The binder covered a surface of the bacterial protein MutT made up of one helix, the loop leading into it, a neighbouring strand and nearby loops. It was a 93-residue minibinder that met this surface mainly through its second and third helices. All structures and effects described here were predicted computationally, and none was tested by experiment.

Target sequence: MVKKWPRVGVGVIVEREGKVLLGQRKGSHGEGTWALPGGHLEFGETVEECAKRELFEETGLIALSFSSGKWTSDIIGPEKHYITIFVTILDFEGVAQLREPHKCEGWDWFPWGALPAPLFPPFQSFILLMGREN

Starting binder sequence: QQLSVENLTADEVDYRFSYAIMAAQENKGDFSDETKKKLDADIKEYAAATKKLSDARAAGDEEGQREAVAELIKILERYEKHSGFSYYYYHNQ

Structure prediction before any mutation:
């Protein structure tokens, strides 16, 4: 019997003027939900390297400094269990561009008090976690 | 422990809704076109109610906040009825 292993993902929190960068997912699980930039942690890279790589690949933004944050454990399908590590980008350069239009409908900035619906479950779990801790 | 839907915070309602949507998507091949239209309408109404809550919070309108949360709960329950799925699909309860 084949064992199922959880995967590790990285969610990249980019903030500007009290808003967070979100994109609407396309072409994969959670299509139509709003999520952070991010993706799978690859073998041999650090969490920060993954955050920098995924952010650039998806948006063209260049992460300059990082703060590691909380993580969540989410079962989002019968074969999909993720540990998602959330990394906050403290400094970045550039203007967000839609670099992977087959994976995302576009990028927009949303006030933390007025997030779009529905959110991708790992990011929704992060919001719930932060609300309980505050 | 299972919480009553009537006692959920807005964040907890949002959490349950996001998972109900994921469960419905996993099973969307089973839905009629009529059901798909109902689910889409429910999502649009939910987004509108989310904006009402955000506006009420910005205005300090406590009654408006309670009304918006009640609306969110109602839409969550309707979505679960239309789809046949809830966040329990992924959470053993």
């Amino acid at each position: 019997m084949v064992k199922k292993w959880p995967r590790v993902g990285v969610g990249v929190i980019v903030e500007r003027e009290g808003k967070v960068l979100l994109g609407q997912r396309k072409g994969s699980h959670g299509e139509g939900t709003w999520a952070l930039p991010g993706g799978h942690l690859e073998f041999g890279e650090t969490v920060e390297e993954c955050a920098k790589r995924e952010l650039f690949e998806e948006t063209g933004l260049i992460a300059l400094s990082f703060s590691s944050g909380k993580w969540t454990s989410d079962i989002i399908g019968p074969e999909k269990h993720y540990i998602t590590i959330f990394v906050t980008i403290l400094d970045f350069e550039g203007v967000a561009q839609l670099r992977e239009p087959h994976k995302c409908e576009g990028w927009d900035w949303f006030p933390w008090g007025a997030l779009p619906a529905p959110l991708f479950p790992p990011f929704q779990s992060f919001i719930l976690l932060m609300g309980r801790e505050n | 422990q299972q919480l009553s839907v009537e006692n959920l915070t807005a964040d907890e309602v949002d959490y349950r809704f996001s998972y109900a949507i994921m469960a419905a998507q996993e099973n969307k091949g089973d839905f009629s076109d009529e059901t798909k239209k109902k689910l889409d309408a429910d999502i649009k109404e939910y987004a509108a109610a989310t904006k009402k809550l955000s506006d009420a919070r910005a205005a300090g309108d406590e009654e408006g906040q309670r009304e918006a949360v009640a609306e969110l709960i109602k839409i969550l329950e309707r979505y679960e009825k239309h789809s046949g799925f809830s966040y329990y699909y992924y959470h053993n309860q």

Each design was compared with its parent sequence, the best one available at that point. The first combined M22W, T50V and S54L, and what these mutations did to predicted binding was weaken it greatly. In the parent, Met22 on helix 2 lay against target His29, Gly30 and Pro121. On helix 3, Thr50 grazed target Leu115 and Ala117, and Ser54 rested on target Ala114. The mutant could not be placed reliably, and no single mutation could be blamed.

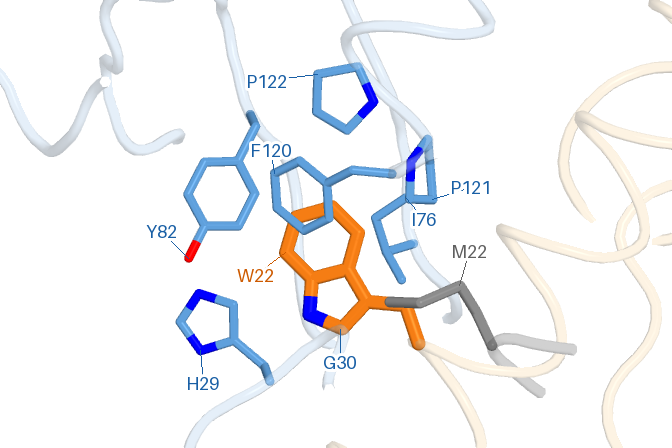
M22W near target His29, Gly30 and Pro121, with the old side chain in gray, the new one in orange and target residues in blue. These views use one predicted model apiece and draw its polar contacts as dashes; some don't hold up in repeat predictions, and the text doesn't count them.

The predicted effect of S18L on affinity was severely detrimental. Binder Ser18, on helix 2, had sat against target Pro121, and with leucine no dependable binding mode emerged. The site probably lacked room for the larger side chain.

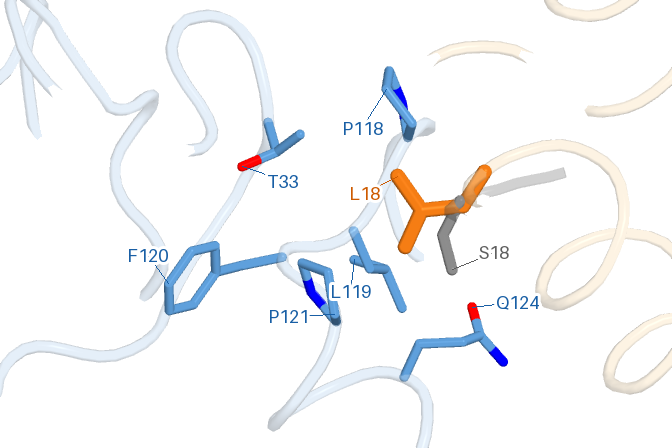
S18L beside target Leu119, Pro121 and Gln124.

A design carrying E12Y, M22L and I43E was flagged as probably binding far more loosely than the parent. Besides replacing Met22, it changed binder Glu12 and Ile43, which had only brushed target Leu128 and Pro118, respectively. The modelled complex was too uncertain to show new contacts.

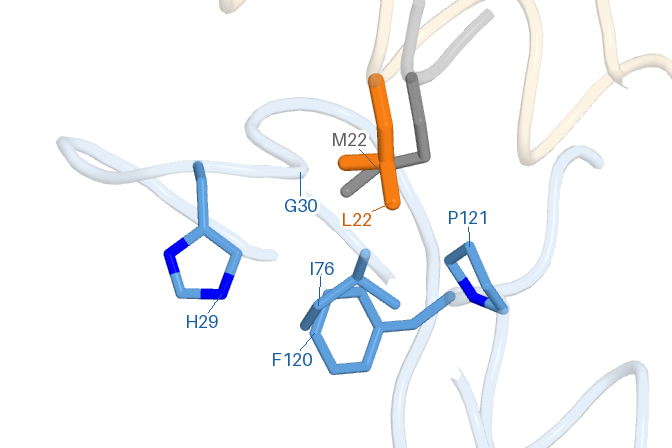
M22L among target His29, Gly30, Ile76 and Pro121.

For M22Q, the finding was that predicted binding deteriorated sharply. No trustworthy placement was obtained, and this time the loss traced to binder position 22 alone. Methionine's flexible, nonpolar chain presumably suited the space between target His29, Gly30 and Pro121 better than a polar amide did.

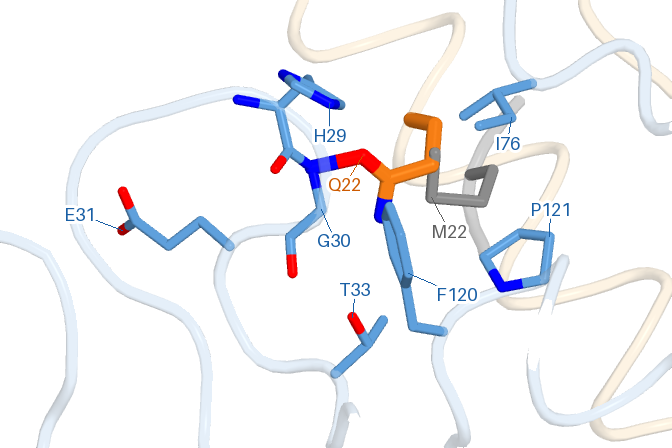
M22Q with target His29, Gly30, Phe120 and Pro121.

T50Y left predicted binding essentially as it was. Tyrosine settled against target Ala117, which threonine had only skimmed, while binder Asp11 and Met22 gained contact with target Leu128 and Phe120, respectively. The added contact brought no evident benefit, and the parent was retained.

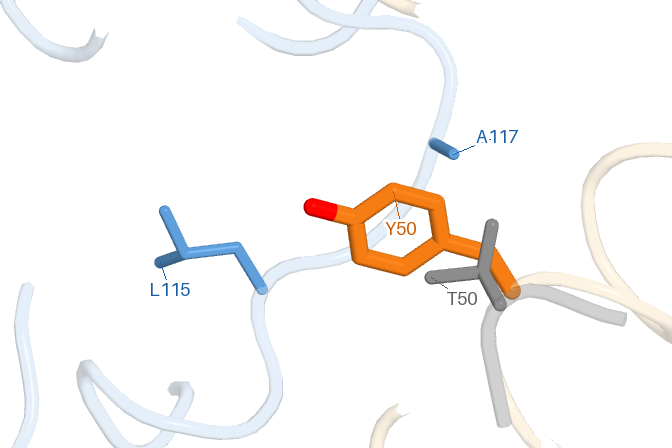
T50Y next to target Leu115 and Ala117.

The computed effect of D14Q with S54Q was strongly beneficial. Binder Gln54 kept the contact with target Ala114 and added a hydrogen bond to the backbone of target Leu115, whereas binder residue 14 remained marginal to target Gln124. Binder Ile43 and Tyr46 also closed onto target Pro118, and binder Ala47 onto target Ala117. Glutamine's longer reach may have anchored helix 3, although neither mutation was tried alone. Both were carried forward.

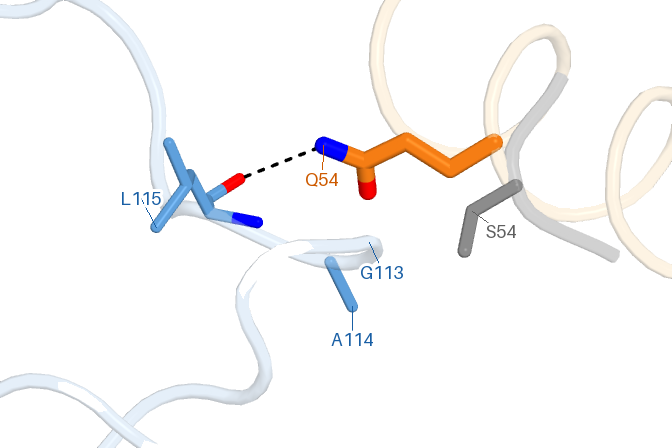
S54Q alongside target Gly113, Ala114 and Leu115.

Y19Q was flagged as a much looser binder in the predictions. Tyr19, on binder helix 2, had hydrogen-bonded to target Asp74 and lain against target Ile76 and Pro121. The mutant bound in a different orientation, with Gln19 bonding to the backbone of target Leu115, which suggested that the original arrangement needed nonpolar bulk here.

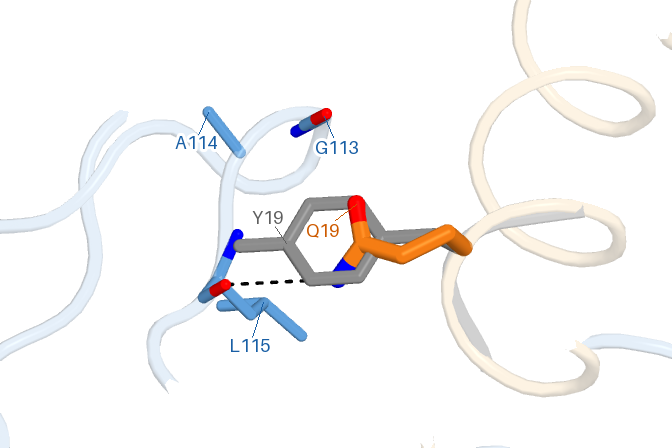
Y19Q near target Gly113, Ala114 and Leu115, with the old binder laid onto the new pose.

The result for S18T with Y19A was that modelled binding deteriorated greatly. Binder Thr18 added a hydrogen bond to the backbone of target Leu119, but Ala19 scarcely reached target Ile76 and Pro121. Binder Tyr15 took over the bond to target Asp74 while leaving target Leu128, and binder Tyr90 lost target Ile76. Lost bulk at position 19 was a plausible cause, though threonine may have contributed.

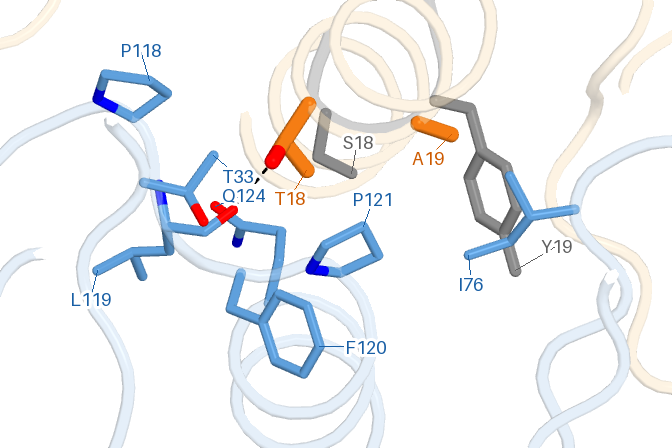
S18T and Y19A with target Ile76, Leu119, Pro121 and Gln124.

What D11E did to predicted binding was strengthen it. Aspartate at this helix 2 position had lightly touched target Gln124, Ile127, Leu128 and Gly131, and glutamate made similarly faint contact with Gln124 and Leu128. The contacts did not explain the gain. This design became the parent sequence.

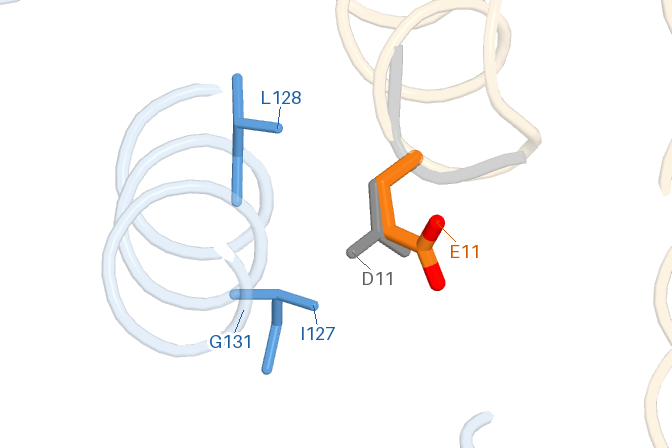
D11E beside target Ile127, Leu128 and Gly131.

The expected effect of L3K, E11L and Y19I together was beneficial. Binder Leu11 lay against target Leu128 and Gly131, and Ile19 preserved the packing with target Ile76 and Pro121, while the hydrogen bond to target Asp74 passed to binder Tyr15. Binder Glu12 and Gln14 gained packing with target Leu128 and Gln124, respectively, and binder Glu26 lost target Pro78. Position 3, on helix 1, had no persistent target contact before or after. Better nonpolar coverage of the target helix may have been responsible, and all three mutations were kept.

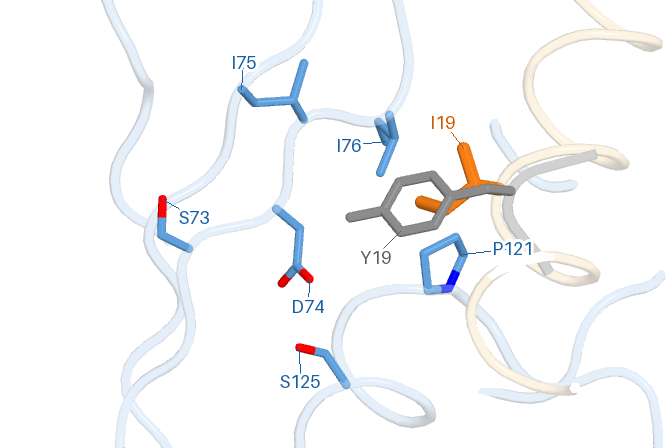
Y19I near target Asp74, Ile76 and Pro121.

The combination of S18G, Q25R and Y90D was flagged as likely to bind far more loosely than this new parent. Gly18 made only glancing contact with target Leu119 and Pro121. Binder Gln25 had hydrogen-bonded to the backbone of target Gly30 and Glu31, and arginine held only Glu31. On helix 5, Asp90 gave up tyrosine's packing with target Gly77 and Pro78. Any of these losses could have mattered, as could glycine's tendency to destabilize helices.

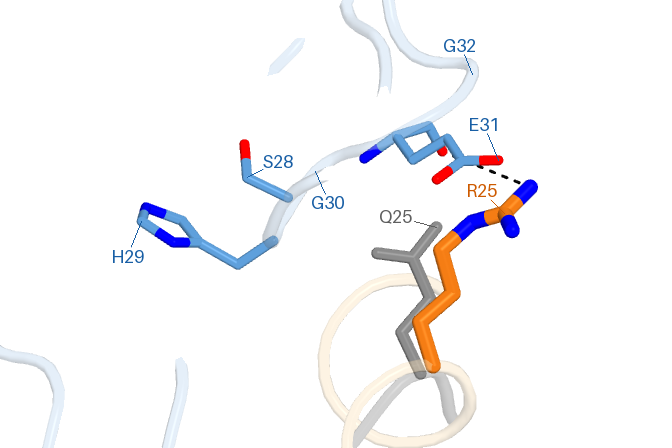
Q25R at the target loop containing His29, Gly30 and Glu31.

For L11F with Q54A, the conclusion was that computed binding deteriorated steeply. Binder Phe11 retained target Leu128 but not Gly131, and Ala54 lost both the packing with target Ala114 and the bond to target Leu115. Binder Glu12 and Tyr15 also came away from Leu128, and Glu12 lost its salt bridge to target Arg132. Possible crowding by the ring could not be separated from loss of the helix 3 anchor.

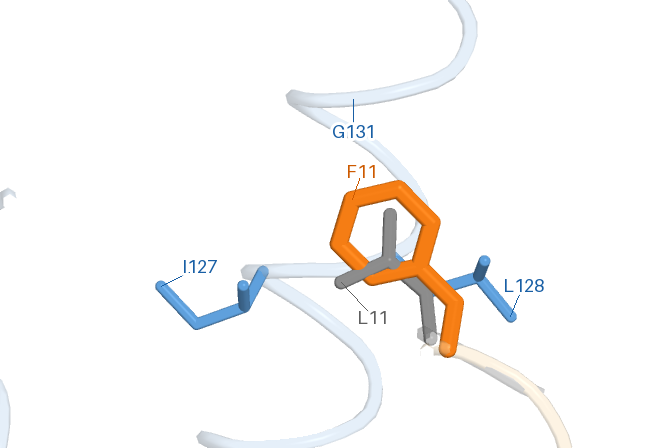
L11F with target Ile127, Leu128 and Gly131.

I43F weakened predicted binding by a large margin. Like isoleucine, phenylalanine rested on target Pro118, while binder Leu11 lost target Gly131. These contacts did not account for so large an effect, although the ring may have fitted poorly between the binder's helices.

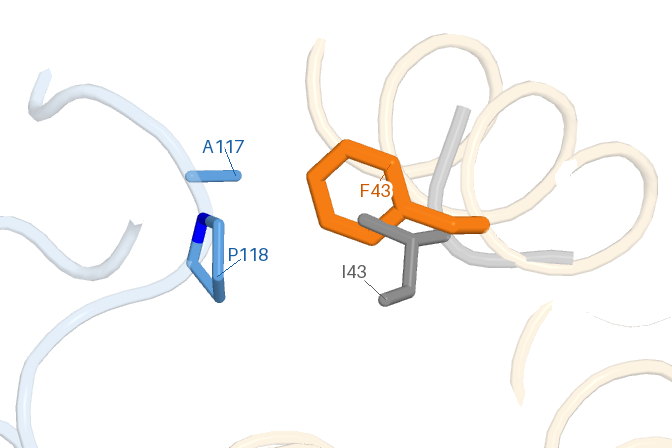
I43F beside target Ala117 and Pro118.

The modelled effect of Y15F with I43M on affinity was detrimental. Lacking a hydroxyl, binder Phe15 could not hydrogen-bond to target Asp74, and it also left target Pro121, though it stayed on target Gln124, Ser125 and Leu128. Met43 still met target Pro118, and binder Leu11 again lost target Gly131. The missing bond was a reasonable explanation, but position 43 had also proved sensitive.

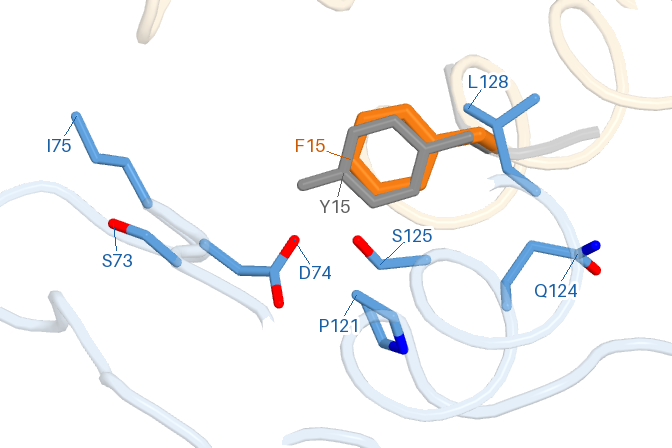
Y15F among target Asp74, Pro121, Gln124, Ser125 and Leu128.

Q25T with T50V was flagged by the predictions as probably looser than the parent. Binder Thr25 only grazed target Gly30 and made none of glutamine's backbone hydrogen bonds, whereas Val50 lay on target Ala117 as threonine had. Binder Leu11 parted from target Gly131 here too. The shorter reach at position 25 seemed the likelier cause.

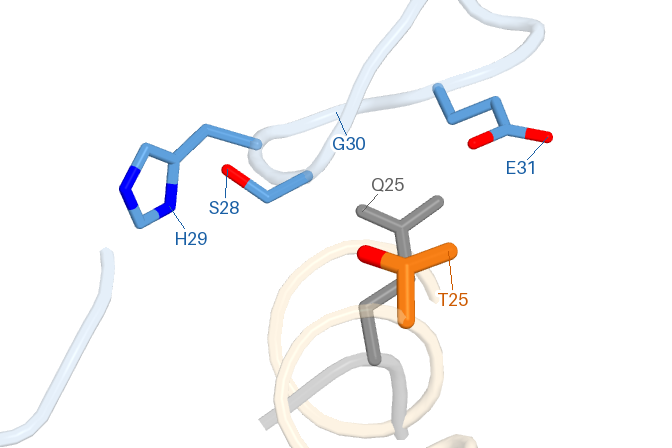
Q25T near target Ser28, His29, Gly30 and Glu31.

The finding for E12S with E26Q was that predicted binding held steady, and the parent was kept. The mutations removed the salt bridges from binder Glu12 to target Arg132 and from binder Glu26 to target Lys80, and binder Leu11 lost target Gly131. These interactions appeared dispensable, although new packing of binder Leu8 against target Arg132 may have compensated.

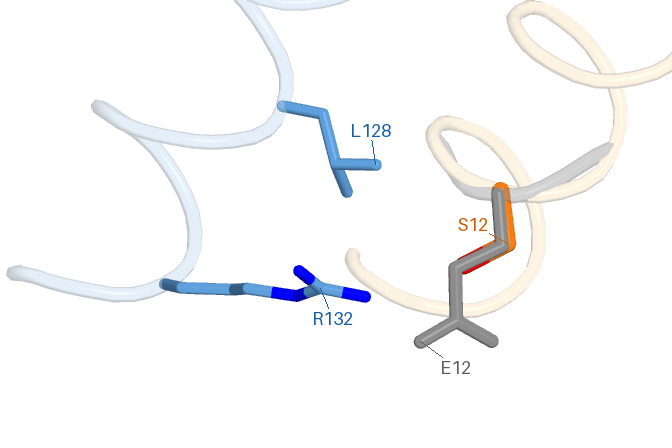
E12S beside target Leu128 and Arg132.

The best design overall differed from the start by L3K, D11L, D14Q, Y19I and S54Q. It was predicted to bind far better than the starting binder, and its interface was modelled with confidence.

Final binder sequence: QQKSVENLTALEVQYRFSIAIMAAQENKGDFSDETKKKLDADIKEYAAATKKLQDARAAGDEEGQREAVAELIKILERYEKHSGFSYYYYHNQ

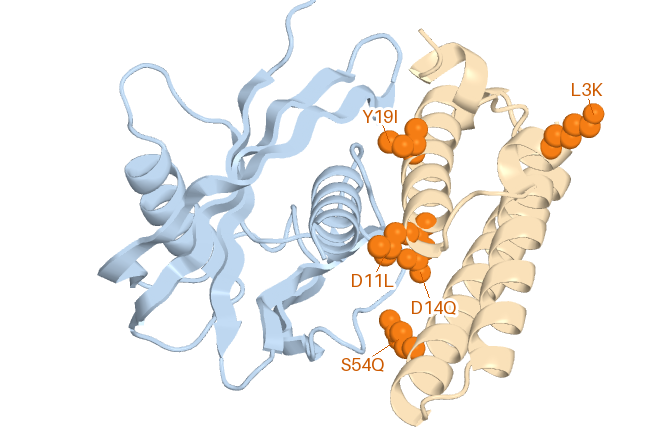
The whole final complex, with the target in pale blue, the binder in pale orange and side chains that differ from the start as orange spheres.

Overall, the predictions favored a binder whose helix 2 fitted closely around target Pro121, with a small serine at position 18, nonpolar bulk such as isoleucine at 19 and methionine at 22. In the best design, binder Leu11 extended this coverage to target Leu128, while binder Ile43, Tyr46 and Thr50 lined target Ala117 and Pro118, and binder Tyr90 covered target Gly77 and Pro78. The favored polar groups, inferred from combined mutations, were glutamines at 25 and 54, long enough to reach the target's loop backbones, and tyrosine at 15, bonded to target Asp74. Peripheral salt bridges seemed to matter less. The predictions argued most directly against leucine at binder position 18, phenylalanine at 43, and a polar glutamine at 19 or 22.